# Editing a nanobody against the repressor YcgE

A tyrosine sits on a helix of YcgE, an HTH-type transcriptional repressor from Desulfovibrionaceae, offering both an aromatic ring and a hydroxyl group to an approaching binder. Around it lie a phenylalanine, a lysine and an arginine. Our binder for this site is a 121-residue nanobody.

Target sequence: MEDLQEFKRYKIGQAAKAIGVKTYVLRFWEGEFDEIDPIRTESGQRLYTEEHLEIIREIKRLLYDEGLTIDGAKKKLRSREHSDILCEVRDELLAIRNLLKK

Starting nanobody: QVQLQESGGGLVQPGGSLRLSCAASGRIFSDYFMSWFRQAPGKEREFVATAVWGSDFTFYADSVQGRFTVSRDNAKNTVYLQMNSLKPEDTAVYYCAISRPGRSSDDPEYWGQGTQVTVSS

This is the structural model for those sequences.
Amino acid sequence: MEDLQEFKRYKIGQAAKAIGVKTYVLRFWEGEFDEIDPIRTESGQRLYTEEHLEIIREIKRLLYDEGLTIDGAKKKLRSREHSDILCEVRDELLAIRNLLKK
Amino acid sequence: QVQLQESGGGLVQPGGSLRLSCAASGRIFSDYFMSWFRQAPGKEREFVATAVWGSDFTFYADSVQGRFTVSRDNAKNTVYLQMNSLKPEDTAVYYCAISRPGRSSDDPEYWGQGTQVTVSS
Repeated sequence: MEDLQEFKRYKIGQAAKAIGVKTYVLRFWEGEFDEIDPIRTESGQRLYTEEHLEIIREIKRLLYDEGLTIDGAKKKLRSREHSDILCEVRDELLAIRNLLKK
Repeated sequence: QVQLQESGGGLVQPGGSLRLSCAASGRIFSDYFMSWFRQAPGKEREFVATAVWGSDFTFYADSVQGRFTVSRDNAKNTVYLQMNSLKPEDTAVYYCAISRPGRSSDDPEYWGQGTQVTVSS
């Protein structure tokens, strides 16, 4: 049973409906947030994966629910990327320590 | 907290031009959508055009694409709608509105009082 979510593709209208915003809002956010970067067809249509939708949902949460500005949301997303990297390093260091005996 | 005042409406012949202004009082954040809507008698209010305050982003309804241009003057805290090649179908009360990023253009936070545009011979 494969992860079928990875093969789902949404056109911009479908993505906008799933997120609860207008298509021009997604086009605006694409210009502001490099993290979105949808797949392009040969004809130039935007295709969104479920991973893209999750990023867009987080952007919406930061702007709507936390009330951040665009710049604030950019900083928050980048801060989370650094935190994720630190967690990965911590986990690797803990694994090495366990191998060397406690 | 933001107040909007439209001006520049009037009577114009088909094919003519008109420029609407929307002056804002209060703070406008760089990521807000500043939009124009219109409502003809007996019809629902419809989206016309939008701009983002601190950006070159613009978007237009299909019915006005190529004829209308939205612009802004940051020093005057004002958004403009340049309407060219006007048609009788453009007759409506035109409203200026502001909404936050990610909000639907159908539910803006602040509205102006409207300015009448009439296109008739």

Every structure and outcome here comes from computation, with no affinity measured in the lab. Numbering runs sequentially along each chain and follows no antibody scheme. All changes are to the nanobody, and each variant is built on and compared with the incumbent, the best design so far.

At the start, binder F33, T50, V52, F57 and F59 cover a helical patch formed by target Y24, V25, R27 and F28. In CDR1, D31 hydrogen-bonds to the backbone of target I70, while CDR3 reaches target K22 and Y64.

## V52L

Q: What does V52L do in CDR2?

A: The predicted effect is negative. V52 rests against target F28, and with leucine there the nanobody has no reliable modelled placement. Both side chains are hydrophobic, so the longer leucine may simply not fit. The starting design stays.

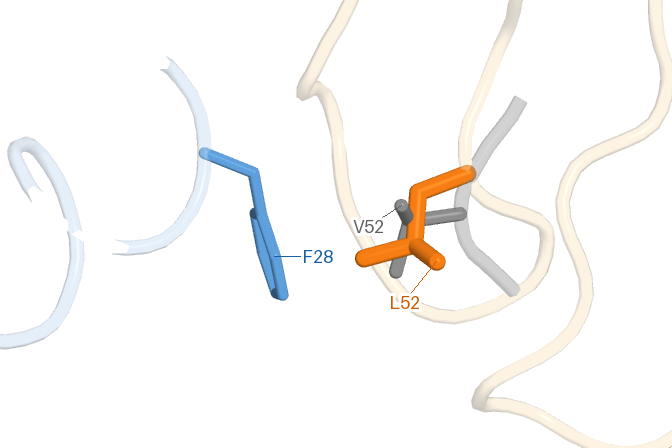
V52L beside target F28, with the old side chain gray, the new one orange and target residues blue. These views use one predicted model apiece and draw its polar contacts as dashes; a bond that most other predictions lack is treated as absent in the text.

## D31I, F57T, G102L and S105V

Q: How do D31I, F57T, G102L and S105V fare across the three CDRs?

A: They make a poorer predicted binder and are dropped. Isoleucine cannot reproduce D31's hydrogen bond to target I70, and threonine lacks the ring that F57 lays against target Y24, R27 and F28. Leucine adds bulk where G102's backbone meets target Y64, while S105 only grazed target K22. No trustworthy pose emerges, and the blame cannot be divided.

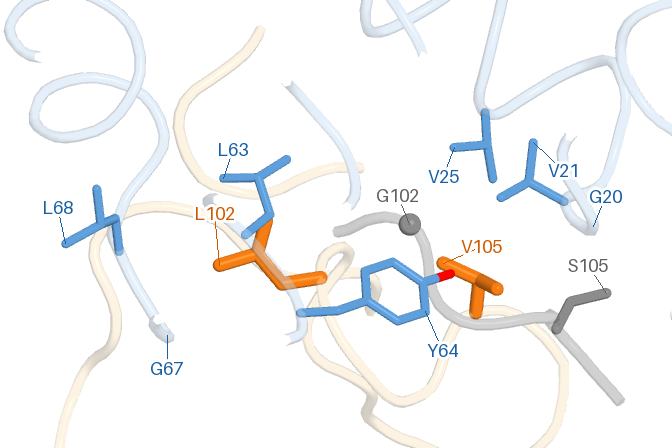
G102L and S105V, laid onto the earlier design's pose, near target G20, V21, V25, L63 and Y64.

## S99E

Q: What happens with S99E in CDR3?

A: The modelled interaction gets stronger. S99 had no lasting contact with the target. Glutamate forms a salt bridge with target K22, hydrogen-bonds to target Y24 and packs against it. Its length and negative charge appear well matched to this lysine and tyrosine pair. This variant becomes the incumbent.

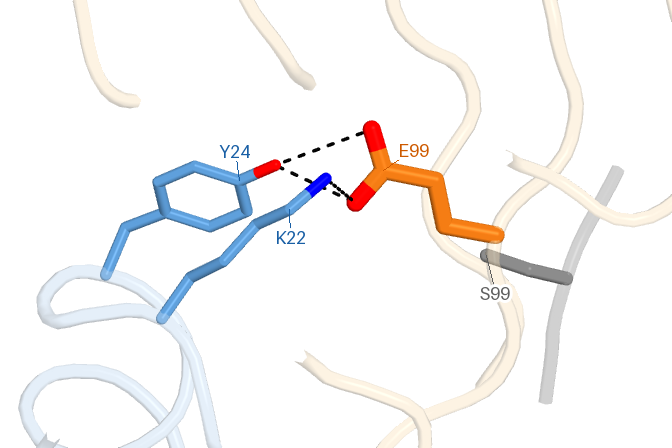
S99E with target K22 and Y24.

## Y32S and S55H

Q: What comes of Y32S in CDR1 with S55H in CDR2?

A: The result is a better predicted binder, and both changes carry forward. Binder position 32 has no steady contact before or after. S55 only brushed target F28 and E32, whereas histidine packs against target F28 and I70 and hydrogen-bonds to target E32. Elsewhere, binder D106 gains a backbone hydrogen bond to target K22, and F57 slips off target Y24.

A ring with polar nitrogens suits a spot where hydrophobic surface borders an acid. That makes H55 the likelier contributor, although it is not tested alone.

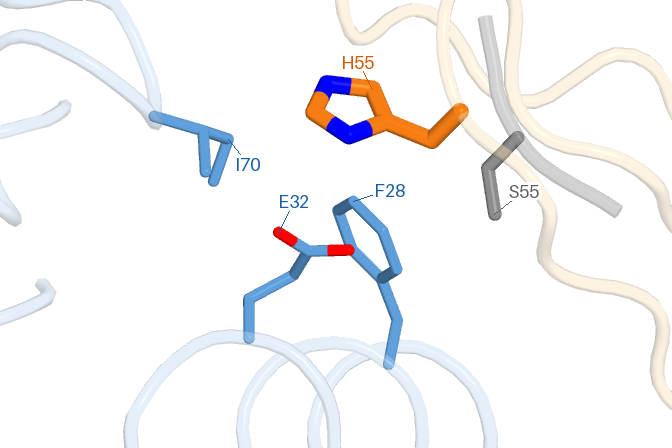
S55H with target F28, E32 and I70.

## F59E, P101G, R103S and S105D

Q: How does F59E in CDR2 work alongside P101G, R103S and S105D in CDR3?

A: The predicted effect is positive, and all four join the incumbent. E59 keeps the phenylalanine's packing on target Y24 and R27 and adds a salt bridge to that arginine. G101 and S103 touch the target only lightly, as their predecessors did, and D105 makes no steady contact.

Meanwhile, binder F57 returns to target Y24, R100's backbone hydrogen-bonds to target Y64, and S104 settles against target V21. The new charge pair and a loop freed of proline could both help.

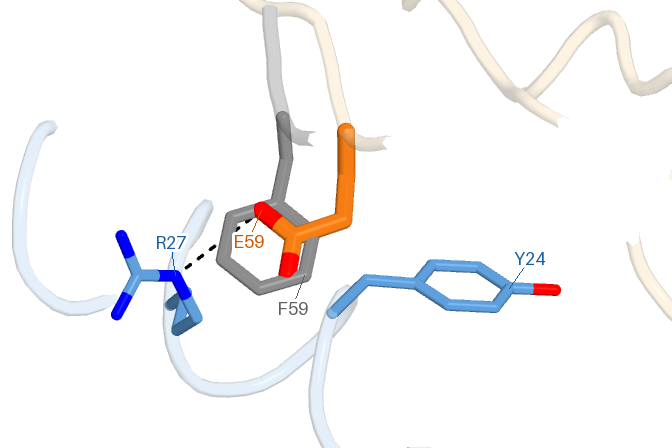
F59E with target Y24 and R27.

## E59F and G101I

Q: What follows from the reversal E59F, paired with G101I?

A: The modelled interaction gets weaker, so the incumbent stands. F59 still packs on target Y24 and R27 but cannot make the salt bridge. I101 finds hydrophobic partners in target F28 and L63, yet CDR3 loses backbone hydrogen bonds from R100 to target Y64 and from S104 to target G20. Binder F57 also leaves target Y24. The added packing apparently fails to cover these losses.

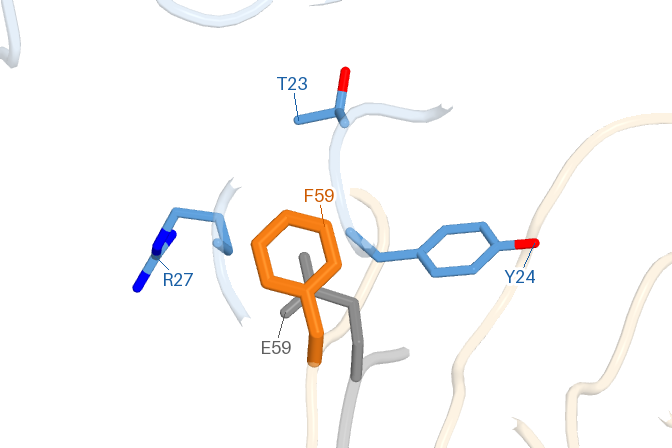
E59F with target T23, Y24 and R27.

## G102S and S103G

Q: Does it matter if G102S and S103G swap two CDR3 neighbours?

A: Yes, the swap gives a poorer predicted binder and is discarded. G102 made only glancing contacts, while S102 packs on target Y64 and hydrogen-bonds to it through the backbone. Position 103 drifts from target G20, V21 and K22 toward target K60 and Y64, and binder S104 loses target V21. The contacts offer no clear explanation, though moving a glycine can alter how a loop bends.

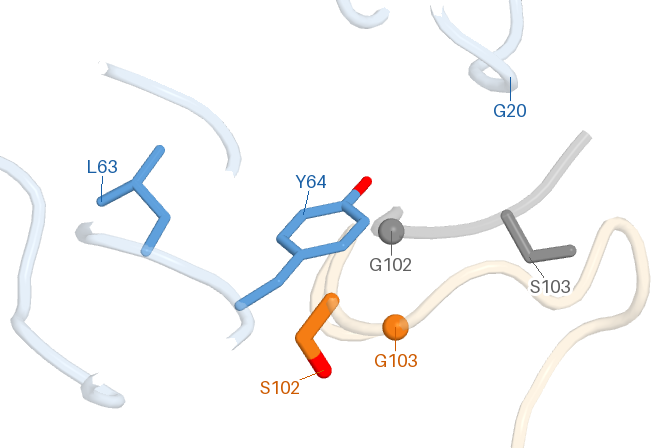
G102S and S103G near target G20, L63 and Y64.

## D31F and E99D

Q: What is the effect of D31F in CDR1 and E99D in CDR3?

A: The modelled interaction gets much weaker, and neither is kept. F31 packs on target L63, Y64 and I70 but gives up the hydrogen bond to I70's backbone. D99 retains the salt bridge to target K22 but loses the hydrogen bond to target Y24, plausibly because aspartate is one carbon shorter. Binder H55's bond to target E32 also goes, along with some packing by F57 and S104. Keeping the charge at 99 is not enough in this pairing.

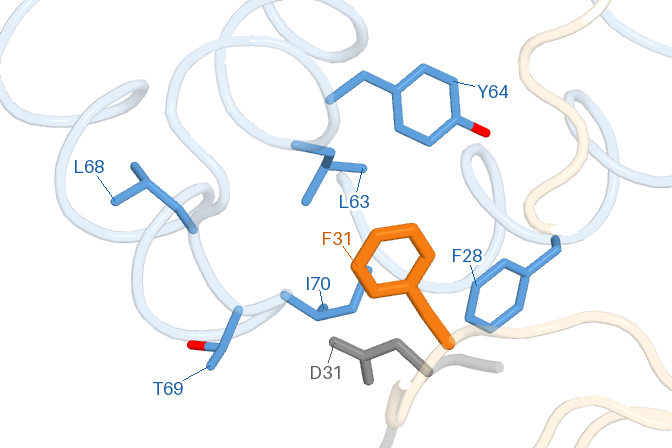
D31F among target F28, L63, Y64 and I70.

## T50I and F57Y

Q: How do the CDR2 changes T50I and F57Y turn out?

A: The predicted effect is strongly negative, leaving the incumbent in place. I50 packs on target Y24 as threonine did. Y57 keeps target R27 and F28 but loses Y24. CDR3 gains backbone hydrogen bonds to target K22, while binder H55 leaves target I70 and R100 loses its bond to target Y64. Both substitutions add bulk, which may disturb a close fit, but the contacts hardly account for so large a drop.

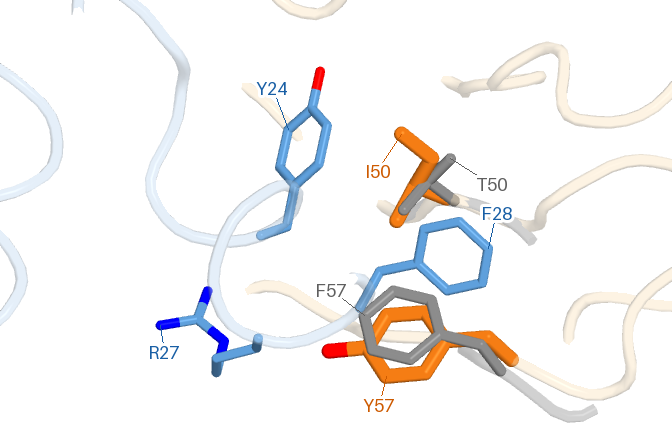
F57Y and T50I with target Y24, R27 and F28.

## F33P, G102S, S103G and S104T

Q: What about F33P in CDR1, together with G102S, S103G and S104T in CDR3?

A: This is a far poorer predicted binder and is set aside. Its pose is too uncertain to read new contacts from. Proline removes the ring spanning target Y24, V25 and F28, and threonine adds a branch where S104 lay against target G20 and V21. The swap at 102 and 103 still gave a pose on its own, so F33P or S104T probably adds to the damage.

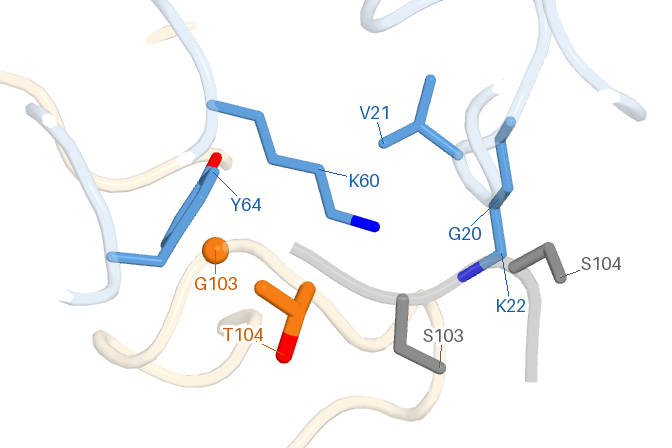
S104T and S103G, laid onto the earlier design's pose, near target G20, V21, K22, K60 and Y64.

## T58K and E109L

Q: What do T58K in CDR2 and E109L in CDR3 bring?

A: The modelled interaction gets stronger, and this variant takes over as incumbent. Neither position steadily touches the target, before or after, but CDR3's contacts rearrange. R100 packs on target Y64, G102's backbone hydrogen-bonds to that tyrosine, and G101 pairs backbone to backbone with target K22. S104 lets go of target G20 and V21. The benefit is presumably indirect, perhaps through loop shape or overall charge.

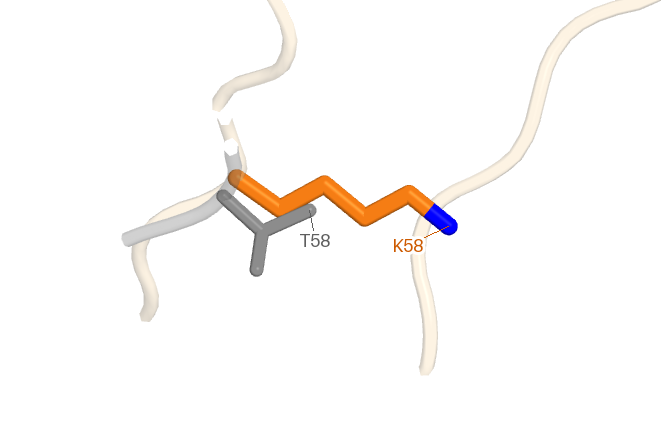
T58K, with no target residue close enough to be drawn.

## E59G, E99T, R100K and G101T

Q: Where does E59G in CDR2 lead when combined with E99T, R100K and G101T in CDR3?

A: It leads to a much poorer predicted binder, which is not retained. Positions 59, 99 and 100 all lose steady contact, taking away the salt bridges to target R27 and K22 and R100's hold on target Y64. T101 packs on that tyrosine but drops glycine's backbone bond to target K22. The pose shifts, and binder G102 and S103 lose backbone bonds too. Removing both glutamates is a plausible cause, though not an isolated one.

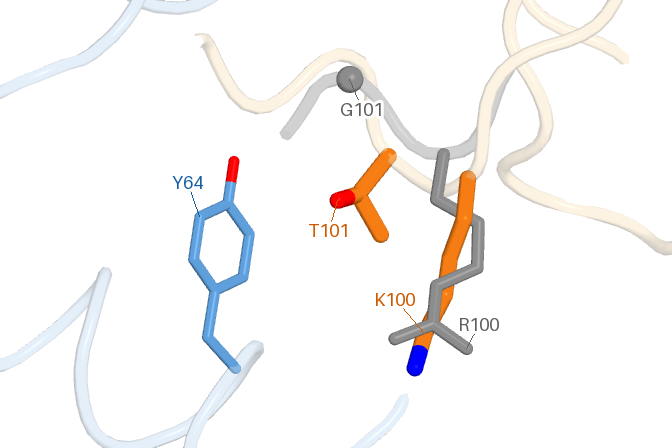
G101T and R100K near target Y64, with the old binder laid onto the new pose.

## F33L

Q: What does F33L do by itself in CDR1?

A: Its predicted effect is large and negative, so F33 stays. Phenylalanine spans target Y24, V25 and F28, whereas leucine reaches only Y24. Binder F57 also loses that tyrosine, and R100 and G101 lose their backbone bonds, although S103 and S104 form new ones to target Y64. Hydrophobicity alone seems insufficient here: the broad ring probably fills the space and steadies the surrounding contacts.

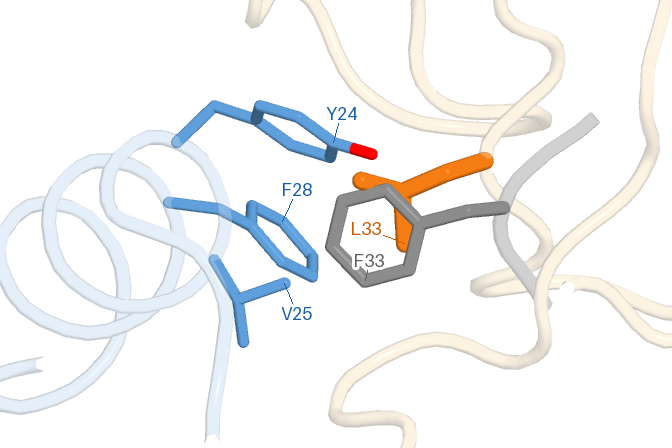
F33L with target Y24, V25 and F28.

## T50Y and G102A

Q: How does the nanobody respond to T50Y in CDR2 and G102A in CDR3?

A: The modelled interaction becomes far weaker, and the incumbent is unchanged. T50 lay against target Y24 and G102's backbone bonded to target Y64, but the variant has no dependable pose. Tyrosine may crowd the space beside target Y24, and even alanine could restrict a turn that glycine allows.

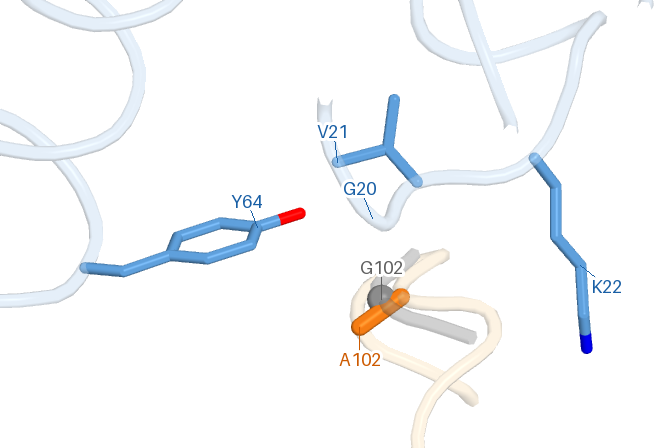
G102A near target G20, V21, K22 and Y64.

## D31Q and S103E

Q: What results from D31Q in CDR1 plus S103E in CDR3?

A: The predicted effect is negative, and the pair is left behind. Q31 still packs on target I70 but loses the hydrogen bond to its backbone. E103 keeps the backbone pairing with target G20 and extends its packing to target V21 and K22, without forming a salt bridge. It also loses the bond from serine's side chain to G20's backbone. Short polar side chains may be better placed to meet the target's backbone at these positions.

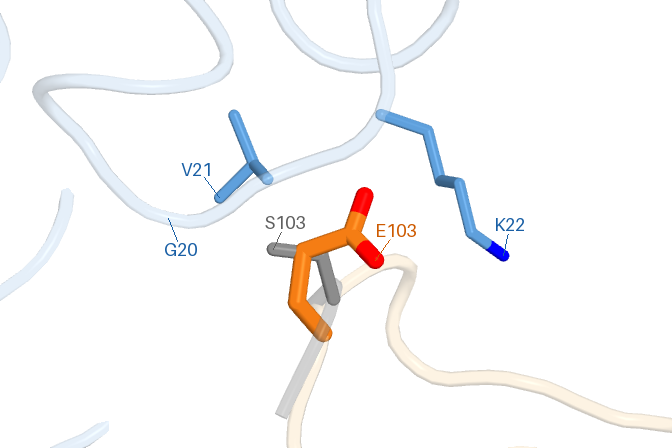
S103E with target G20, V21 and K22.

## S35G and G102E

Q: What is the outcome of S35G in CDR1 with G102E in CDR3?

A: They give a poorer predicted binder and are not adopted. G35 loses serine's faint contact with target Y24. E102 packs on target Y64 but no longer makes the backbone hydrogen bond to it, and binder H55 loses its bond to target E32. Position 102 may need glycine's flexibility, though it is never changed alone.

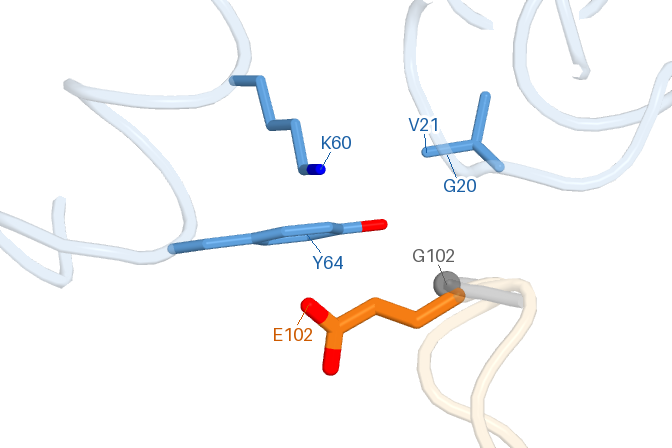
G102E near target G20, V21, K60 and Y64.

## The final design

The best design is the variant that added T58K and E109L. It also carries Y32S, S55H, F59E, S99E, P101G, R103S and S105D. It is a far better predicted binder than the starting nanobody, and its interface is modelled with confidence.

Final nanobody: QVQLQESGGGLVQPGGSLRLSCAASGRIFSDSFMSWFRQAPGKEREFVATAVWGHDFKEYADSVQGRFTVSRDNAKNTVYLQMNSLKPEDTAVYYCAIERGGSSDDDPLYWGQGTQVTVSS

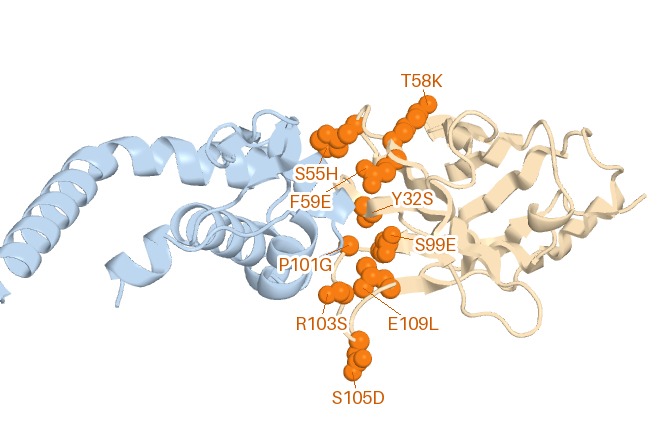
The final complex, with the target pale blue, the binder pale orange and the side chains that differ from the start as orange spheres.

## What this target wants

The predictions favor a snug hydrophobic cover over target Y24, V25 and F28. Binder F33 supplies a broad ring, supported by F57, framework F47 and the compact T50 and V52. Around that centre, they favor glutamate at 99 for target K22 and Y24, glutamate at 59 for target R27, histidine at 55 for target F28, E32 and I70, and aspartate at 31 for the backbone of target I70. In CDR3, R100, G101, G102 and S103 hold target Y64, K22 and G20 largely through backbone hydrogen bonds, with small residues favored from 101 to 103.

The predictions disfavor leucine at 33 or 52, extra bulk at 50 or 102, shortening E99, and giving up hydrogen bonds or salt bridges for more packing. The evidence is most direct for F33, V52 and E99, each tested by a single change. The other preferences are inferred from changes made in combination.